Designing a minibinder against a Granulicella aggregans response regulator

The target is a DNA-binding response regulator of the OmpR family from Granulicella aggregans, and the sequence used here may cover just one domain.

Target sequence: MKRRILLVDDEVAVLLTLKAVLEISGFDVDTAASAREGKAKLRKFEYSMVITDMRMESEDAGVDVVKAARAAAYNPAIALLTAFPTDEDGWQYTGADKMLVKPMQTRILLQQIEKLLETHEAKKAKATGVVAVPVKAVRKSAPKKAASKRVGTTKPSPRK

Our starting point is a 90-residue minibinder: SSERYKTLNRGAKEVIEYLAKKAKKAKDKENAEKVSKIVDALKNGKKVTLEMLEEAINIAKELAKKGDEDAEMIYYLFEALKEIFKELNQ

A model of the two together, with the target as the first chain:
Amino acid sequence: MKRRILLVDDEVAVLLTLKAVLEISGFDVDTAASAREGKAKLRKFEYSMVITDMRMESEDAGVDVVKAARAAAYNPAIALLTAFPTDEDGWQYTGADKMLVKPMQTRILLQQIEKLLETHEAKKAKATGVVAVPVKAVRKSAPKKAASKRVGTTKPSPRK
Amino acid sequence: SSERYKTLNRGAKEVIEYLAKKAKKAKDKENAEKVSKIVDALKNGKKVTLEMLEEAINIAKELAKKGDEDAEMIYYLFEALKEIFKELNQ
Repeated sequence: MKRRILLVDDEVAVLLTLKAVLEISGFDVDTAASAREGKAKLRKFEYSMVITDMRMESEDAGVDVVKAARAAAYNPAIALLTAFPTDEDGWQYTGADKMLVKPMQTRILLQQIEKLLETHEAKKAKATGVVAVPVKAVRKSAPKKAASKRVGTTKPSPRK
Repeated sequence: SSERYKTLNRGAKEVIEYLAKKAKKAKDKENAEKVSKIVDALKNGKKVTLEMLEEAINIAKELAKKGDEDAEMIYYLFEALKEIFKELNQ
């Protein structure tokens, strides 16, 4: 079954180009040109992953998409998309699982998406309690996010 | 691989059509005419060729040098599509 990805960005070039590369790589892709449209699709369809820009109809519109995606019962993987990775600290406080930088070589982008999907699906299986406990009763750690250091409390300012 | 090739053709056509709009807006008559010929061929059922991808790359690169940020992203996509196209035809 193809994994379905939601792309949320108000730049037409971003939507067209990322949709093309992801579809060629075997994903089903829906697009949204605003946070409002993205939130509506999150409620109507189920996604394995949501990739959202931060700045759309407002400077923090992507935060609204992340919050809506995190509230979705099907629990998609969540990535932020940025043109300027030196917005270094606050993306981790949004609740997103990863930051993706545009433009990015297609191979690296696809590797990061596949890795995030695999890691996220493993965490979902453990969190639902369906993971069989080995005979030795080995306890698995809770999901580990954002263990990296950050600079102060400065809020991120992603560029479009 | 036939499915990937069909998807590549559809995706390339959509982005090439957008590139045509960018060239027209930039008032780049030569490149607008070149990309319009590619669009016409694809609309008439011709499949995407390596030569079409290479021409689209060059046009996107030229528009990006003029400061069109959308053209820069289109350039990176077409570079990736060219690599995939070559893999599919090995």

The site is a largely nonpolar helical face running from target Val12 to Ser25, together with nearby loops and a second helix beginning around Thr106. Its charged residues include Glu11, Glu23 and Lys102. The binder meets it with helices 1 and 4.

All structures and changes in binding here are computed predictions, with nothing measured. Every mutation is in the binder, and each mutant is compared with the baseline, the best design so far.

1. Q: In binder helix 4, Met73 rests on target Val14 and Ile74 grazes target Thr17. How does M73K/I74T compare with the baseline?
A: It is predicted to underperform by a wide margin. The binder shifts, Lys73 sits near target Lys102, and Thr74 only brushes target Ala13. Trading nonpolar contact for charge repulsion is a likely cause, though the two mutations are not tested separately.

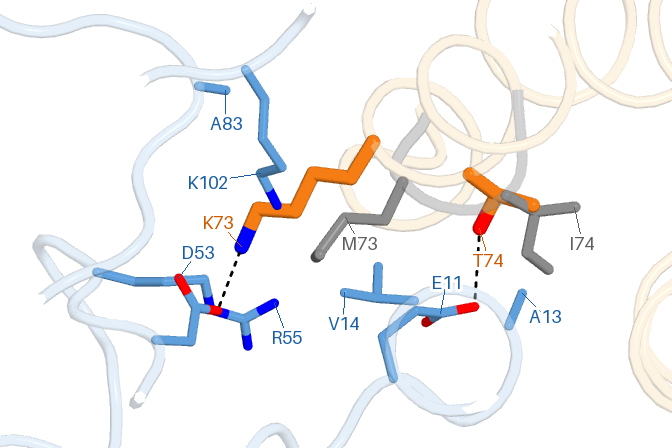
M73K/I74T near target Ala13, Val14 and Lys102, with the old binder overlaid on the new pose, old side chains gray, new ones orange and target residues blue. Dashes in these pictures mark polar contacts in a single prediction; the description keeps to bonds found in a majority of the models.

2. Q: Binder Lys13, in helix 1, has no stable contact with the target, while Asp70, in helix 4, lies against target Ala13. Does K13L/D70A help or hurt binding?
A: It hurts, by prediction. Leu13 finds no steady partner either, Ala70 only skims target Glu11 and Ala13, and binder Tyr76 loses its contact with target Pro103. Being at the interface, position 70 is the likelier source of the loss.

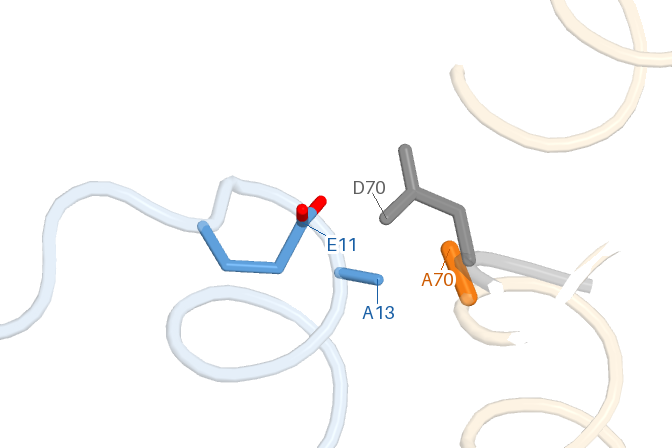
D70A beside target Glu11 and Ala13.

3. Q: Binder Tyr18, in helix 1, covers target Val12, Ala13 and Leu16. Is Y18F worth pursuing?
A: Not for binding, which is predicted to stay about the same. Phe18 covers the same residues, suggesting that this nonpolar patch has little use for the tyrosine hydroxyl. The baseline keeps Tyr18.

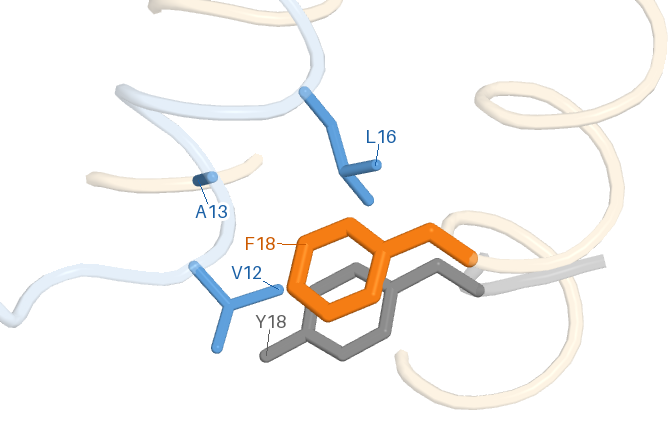
Y18F with target Val12, Ala13 and Leu16.

4. Q: Back in helix 4, binder Asp70 meets target Ala13 and Ile74 just reaches target Thr17. Is D70H/I74E positive, negative or null for affinity?
A: Negative, the model suggests. The pose moves, His70 hydrogen-bonds to target Glu11, Glu74 meets target Ala13, and binder Leu77 picks up target Val14. These new contacts may not repay the cost of drawing a carboxylate out of water onto a nonpolar surface, but either mutation could be responsible.

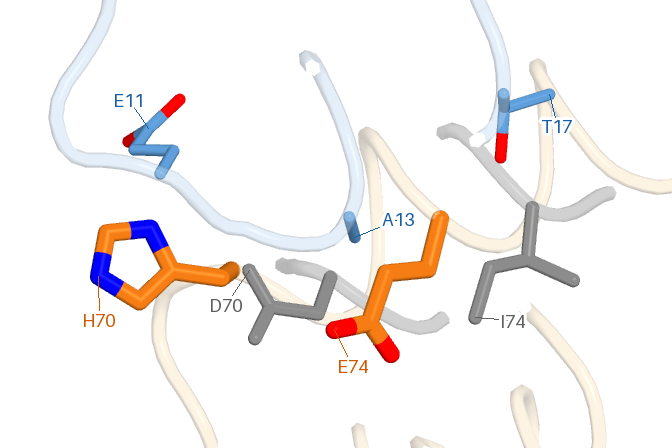
D70H/I74E with target Glu11, Ala13 and Thr17.

5. Q: Binder Ile84, late in helix 4, leans on target Ile24. Does I84Y make a better, worse or equivalent binder?
A: A worse one, as modelled. Tyr84 still lies against target Ile24, so the contacts alone do not explain the loss.

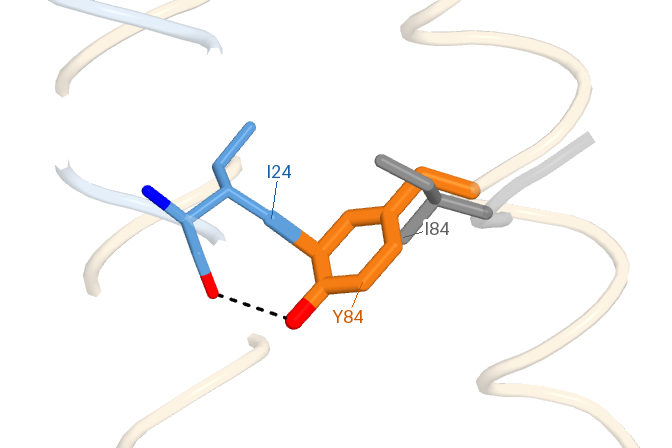
I84Y next to target Ile24.

6. Q: In helix 1, binder Leu8 sits against target Ile24 and Glu14 brushes target Leu16. Would L8Q/E14D outcompete the baseline for the target?
A: No, it is expected to lose heavily. The binder cannot be placed reliably, so there are no new contacts to read. Glutamine may spoil a hydrophobic contact, and aspartate, a poorer helix former than glutamate, may weaken the helix.

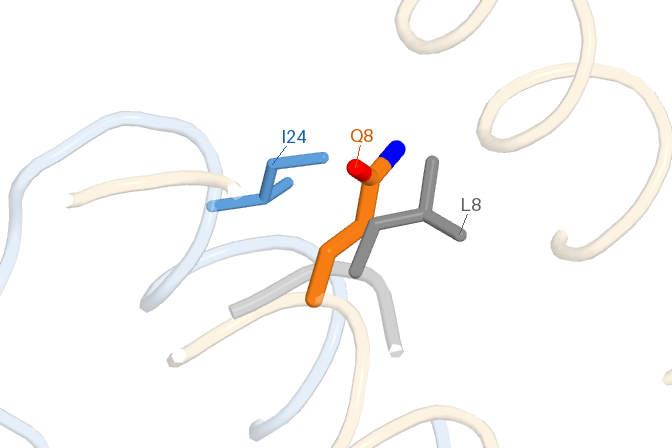
L8Q with target Ile24.

7. Q: Binder Tyr18 spans target Val12, Ala13 and Leu16, and Ala80, in helix 4, touches target Thr106. How does Y18I/A80V fare against the baseline?
A: It probably underperforms, according to the model. In a shifted pose, Ile18 keeps target Val12 and Ala13 but gives up Leu16. Val80 keeps target Thr106 and, along with binder Leu81, gains target Val21. Uncovering Leu16 may outweigh that gain, although neither mutation is tested alone.

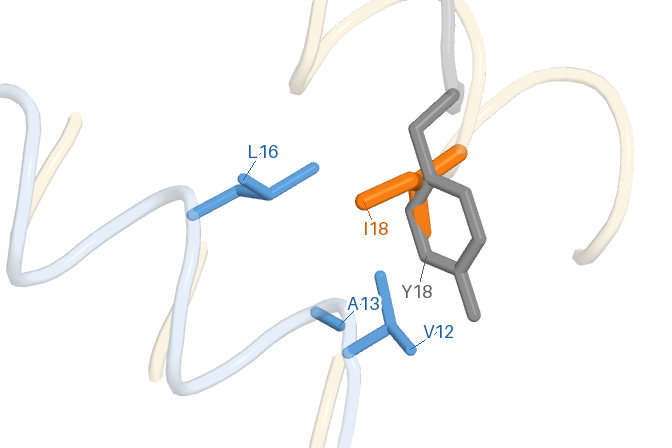
Y18I with target Val12, Ala13 and Leu16.

8. Q: Binder Arg10, in helix 1, forms a salt bridge with target Glu23, while Tyr18 occupies its nonpolar patch. Does R10S/Y18K help or hurt?
A: It hurts predicted binding badly. The binder moves, Ser10 has no lasting contact, and Lys18 retains only target Val12. The broken salt bridge and a charge on the hydrophobic patch could both contribute.

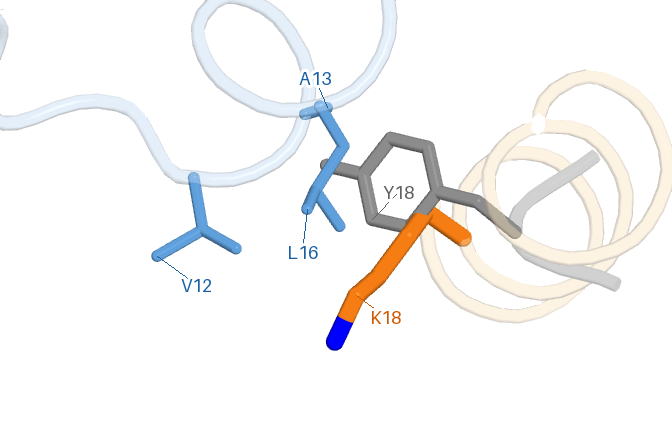
Y18K with target Val12, Ala13 and Leu16.

9. Q: Binder Gly11, in helix 1, makes only glancing contact with target Ala20. Is G11L worth pursuing for binding?
A: No, it is predicted to bind worse. Leu11 reaches target Ala20 and Ile24, but binder Thr7 comes away from target Glu23. Perhaps the helices approach too closely here to admit a bulky side chain without disturbing its neighbors.

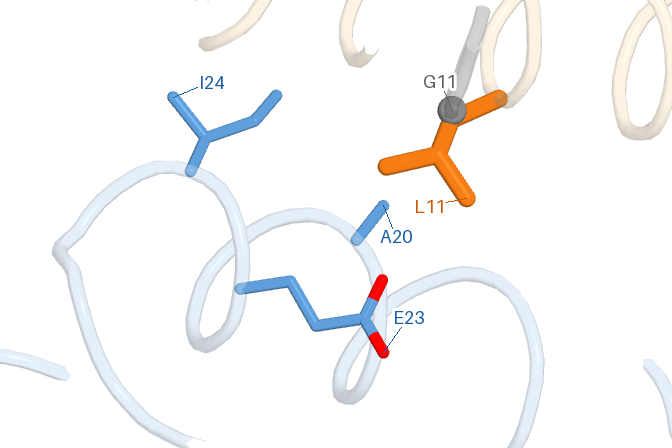
G11L near target Ala20, Glu23 and Ile24.

10. Q: Binder Leu77, in helix 4, nestles against target Thr17, Ala20 and Val21. Should we rate L77W positive, negative or null for affinity?
A: Most likely negative, by computation. Trp77 keeps target Thr17 but exchanges Ala20 and Val21 for Leu18 and Leu109. Both side chains are hydrophobic, so the trouble is probably the size and shape of the rigid indole.

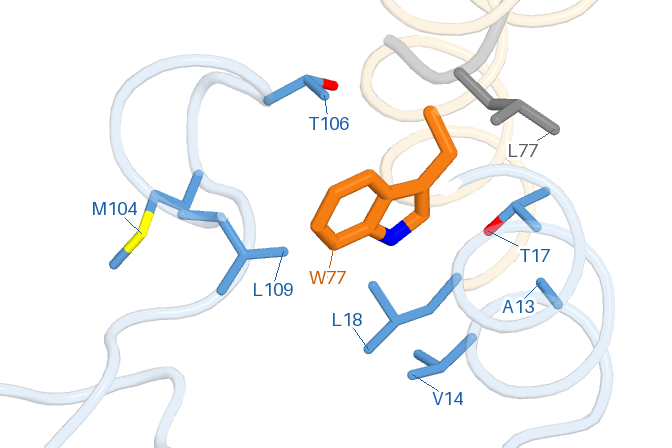
L77W among target residues including Thr17, Leu18 and Leu109.

11. Q: Binder Tyr76, also in helix 4, lies on target Pro103. Is the Y76V mutant better, worse or equivalent?
A: It is modelled as a worse binder. Val76 only grazes target Pro103 and Met104. Aromatic rings often stack well on proline, and valine seems too short to cover this loop.

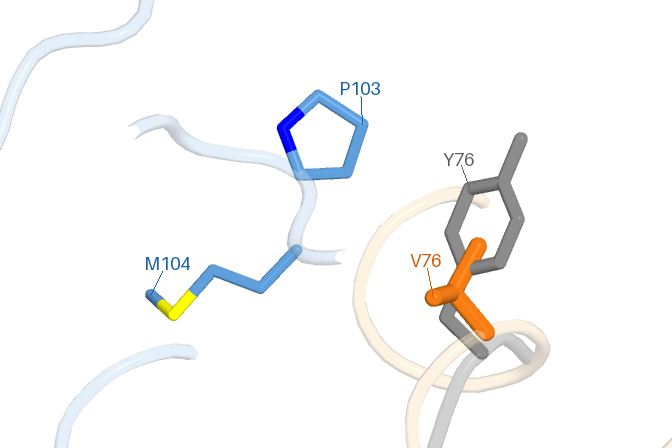
Y76V beside target Pro103 and Met104.

12. Q: Consider binder Tyr18 again, over target Val12, Ala13 and Leu16. Would Y18L outcompete the baseline?
A: Plausibly not, as the predictions look evenly matched, and Tyr18 stays. Leu18 lets go of target Val12 but holds Ala13 and Leu16. A ring thus appears optional. Reaching target Leu16 may matter more, since phenylalanine and leucine do so, while isoleucine and lysine in the weaker double mutants do not.

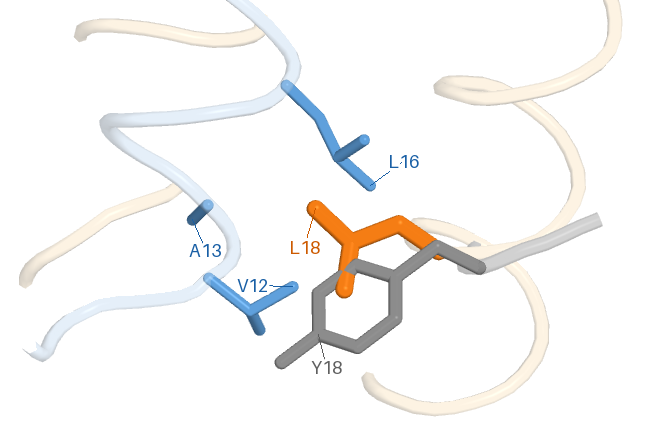
Y18L with target Val12, Ala13 and Leu16.

13. Q: Binder Arg10 pairs with target Glu23, and Ala80 touches target Thr106. How does R10K/A80Y compare with the baseline?
A: It is predicted to outperform it, and both mutations enter the new baseline. Tyr80 spreads across target Val21, Thr106, Arg107 and Leu110, while Lys10 has no steady partner. Binder Asp70 moves from target Ala13 to Glu11 and Val14, and binder Ile74 takes up Ala13. Target Ile24 loses a backbone hydrogen bond from binder Arg4 and its contact with binder Ile84. A ring filling space between the target's helices could plausibly outweigh these losses, but no mutant isolates A80Y.

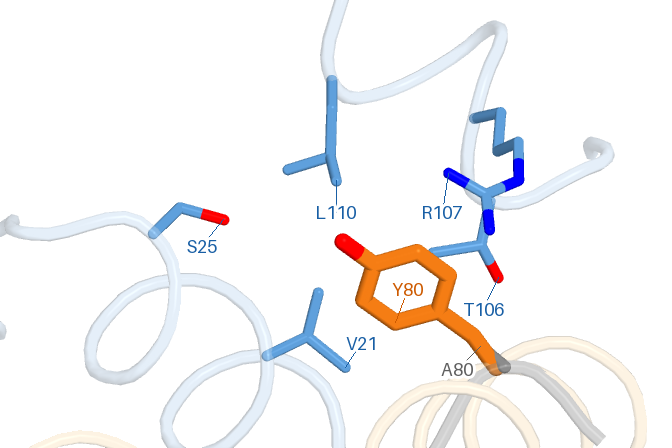
A80Y with target Val21, Ser25, Thr106, Arg107 and Leu110.

14. Q: Binder Thr7, in helix 1, rests against target Glu23 and Ile24. Does T7I help or hurt binding?
A: It helps, in the model, and joins R10K/A80Y in the baseline. Ile7 has the same partners as threonine. The gain may come from replacing a hydroxyl with hydrocarbon, which better suits target Ile24 and the nonpolar stem of Glu23.

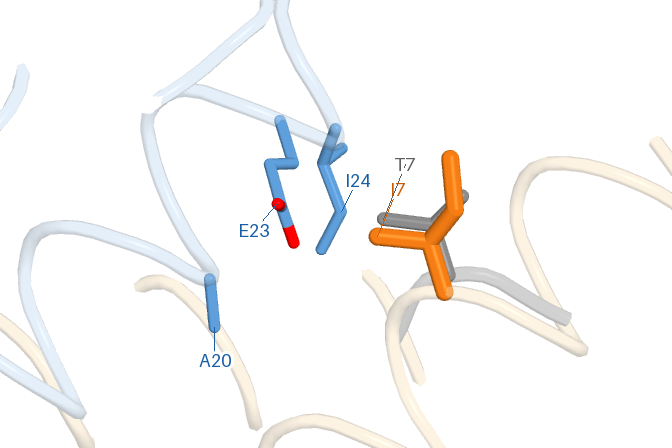
T7I near target Ala20, Glu23 and Ile24.

15. Q: Binder Arg4, in helix 1, now just brushes target Ile24, while Asp70 forms a salt bridge with target Lys102 close to the like-charged target Glu11. Is R4W/D70W worth pursuing?
A: No, its computed binding is far worse. Trp4 still only skims target Ile24, and Trp70 lies against target Glu11. Losing the salt bridge may cost more than relieving the repulsion returns, though Trp4 could share the blame.

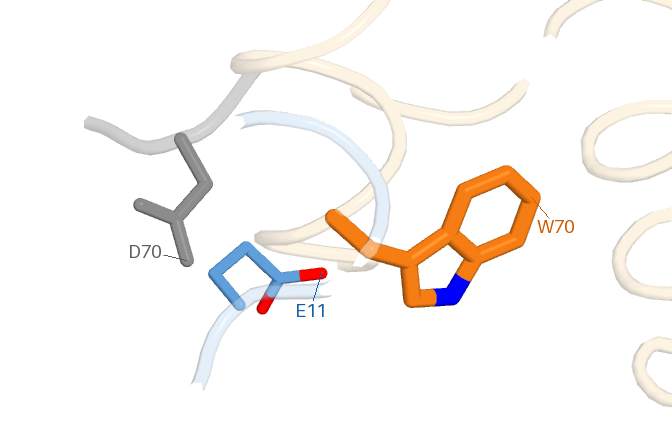
D70W beside target Glu11, with the old binder overlaid on the new pose.

16. Q: Binder Tyr76 now lines target Pro103, Met104 and Gln105, with a backbone hydrogen bond to target Thr106. Is Y76W positive, negative or null for affinity?
A: Null is the prediction, so Tyr76 stays. Trp76 loses target Pro103 but keeps the rest, and binder Lys10 gains a salt bridge with target Glu23. Either large aromatic seems able to cover the loop that valine hardly reaches.

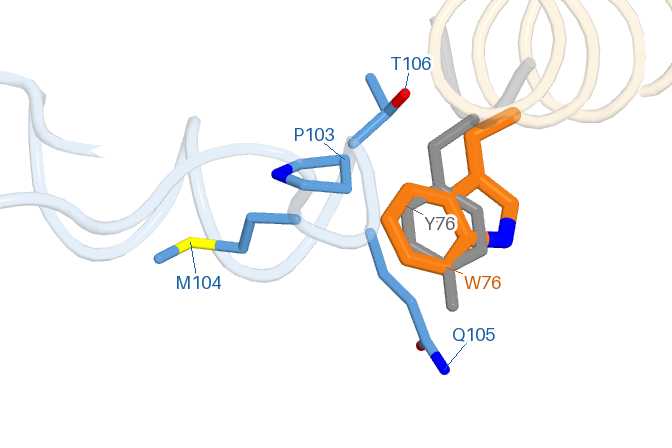
Y76W along target Pro103, Met104, Gln105 and Thr106.

17. Q: Binder Val15, in helix 1, is tucked against target Leu16 and Thr17. Does V15K give a better, worse or equivalent binder?
A: A far worse one, by prediction, and no trustworthy arrangement of the complex emerges. A long, charged side chain probably cannot be accommodated where a small hydrophobic one meets the target helix.

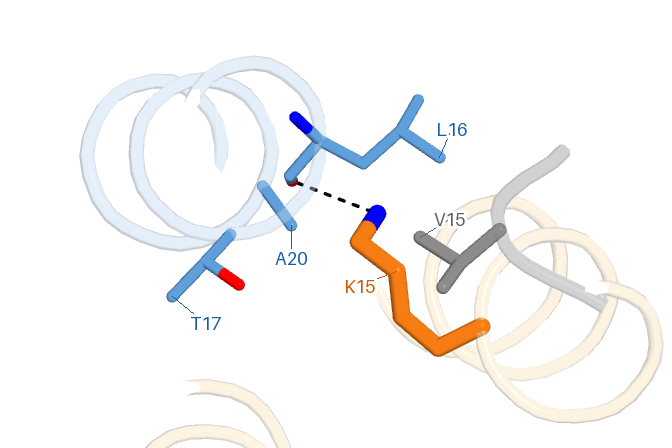
V15K with target Leu16, Thr17 and Ala20.

18. Q: Binder Tyr76 runs along target Pro103 to Thr106, and in the current baseline Ile84 again leans on target Ile24. Would Y76W/I84K outcompete that baseline?
A: No, it would be expected to lose. Trp76 again drops target Pro103, Lys84 scarcely reaches target Ile24, and binder Tyr80 loses target Arg107. Because Y76W alone makes little difference, I84K is the likely cause, perhaps through poorer hydrophobic contact.

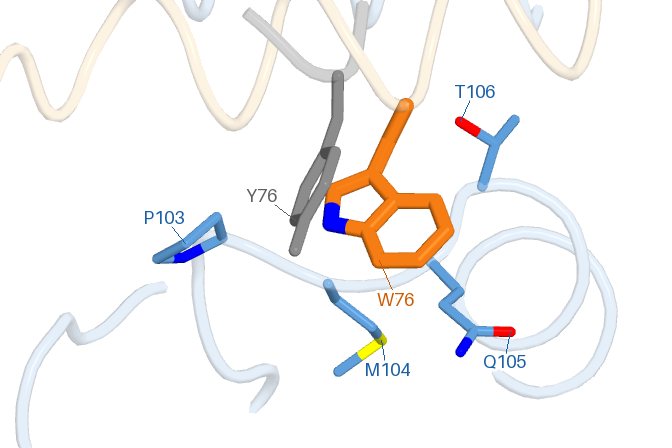
Y76W with target Pro103, Met104, Gln105 and Thr106.

The best design overall carries T7I/R10K/A80Y. Its interface is modelled with confidence, and it is predicted to bind far better than the starting design.

Final sequence: SSERYKILNKGAKEVIEYLAKKAKKAKDKENAEKVSKIVDALKNGKKVTLEMLEEAINIAKELAKKGDEDAEMIYYLFEYLKEIFKELNQ

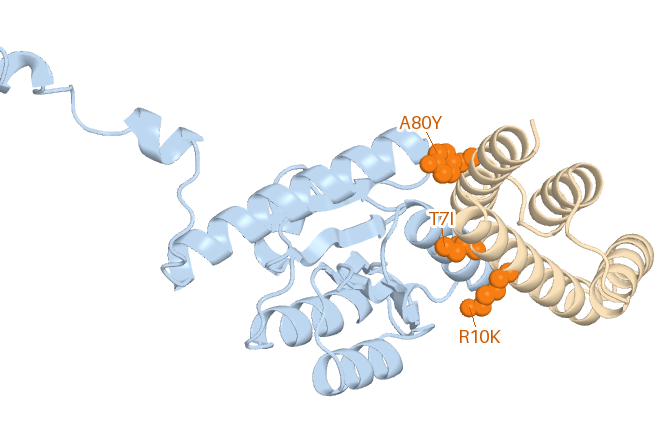
The whole final complex, with the target pale blue, the binder pale orange and the side chains changed by T7I/R10K/A80Y as orange spheres.

So what does this target want from a binder? Along binder helix 1, the predictions favor a nonpolar stripe: Ile7 and probably Leu8 against target Ile24, little bulk at position 11, and a compact Val15 against target Leu16 and Thr17. Binder position 18 can be tyrosine, phenylalanine or leucine, all of which reach target Leu16.

Along binder helix 4, they favor a large aromatic at 76 on the target loop around Met104, leucine over tryptophan at 77, and isoleucine over tyrosine or lysine at 84. Evidence from paired mutations also supports binder Tyr80 between target Val21 and Leu110, Met73 against target Val14, and Asp70 within reach of target Lys102.

The predictions argue against putting charge on the nonpolar face, above all lysine at binder position 15, and probably at 18, 73 and 84 too. They also argue against adding bulk simply to gain contacts: a larger side chain appears welcome at binder position 80, but those tried at 11, 77 and 84 all weaken predicted binding.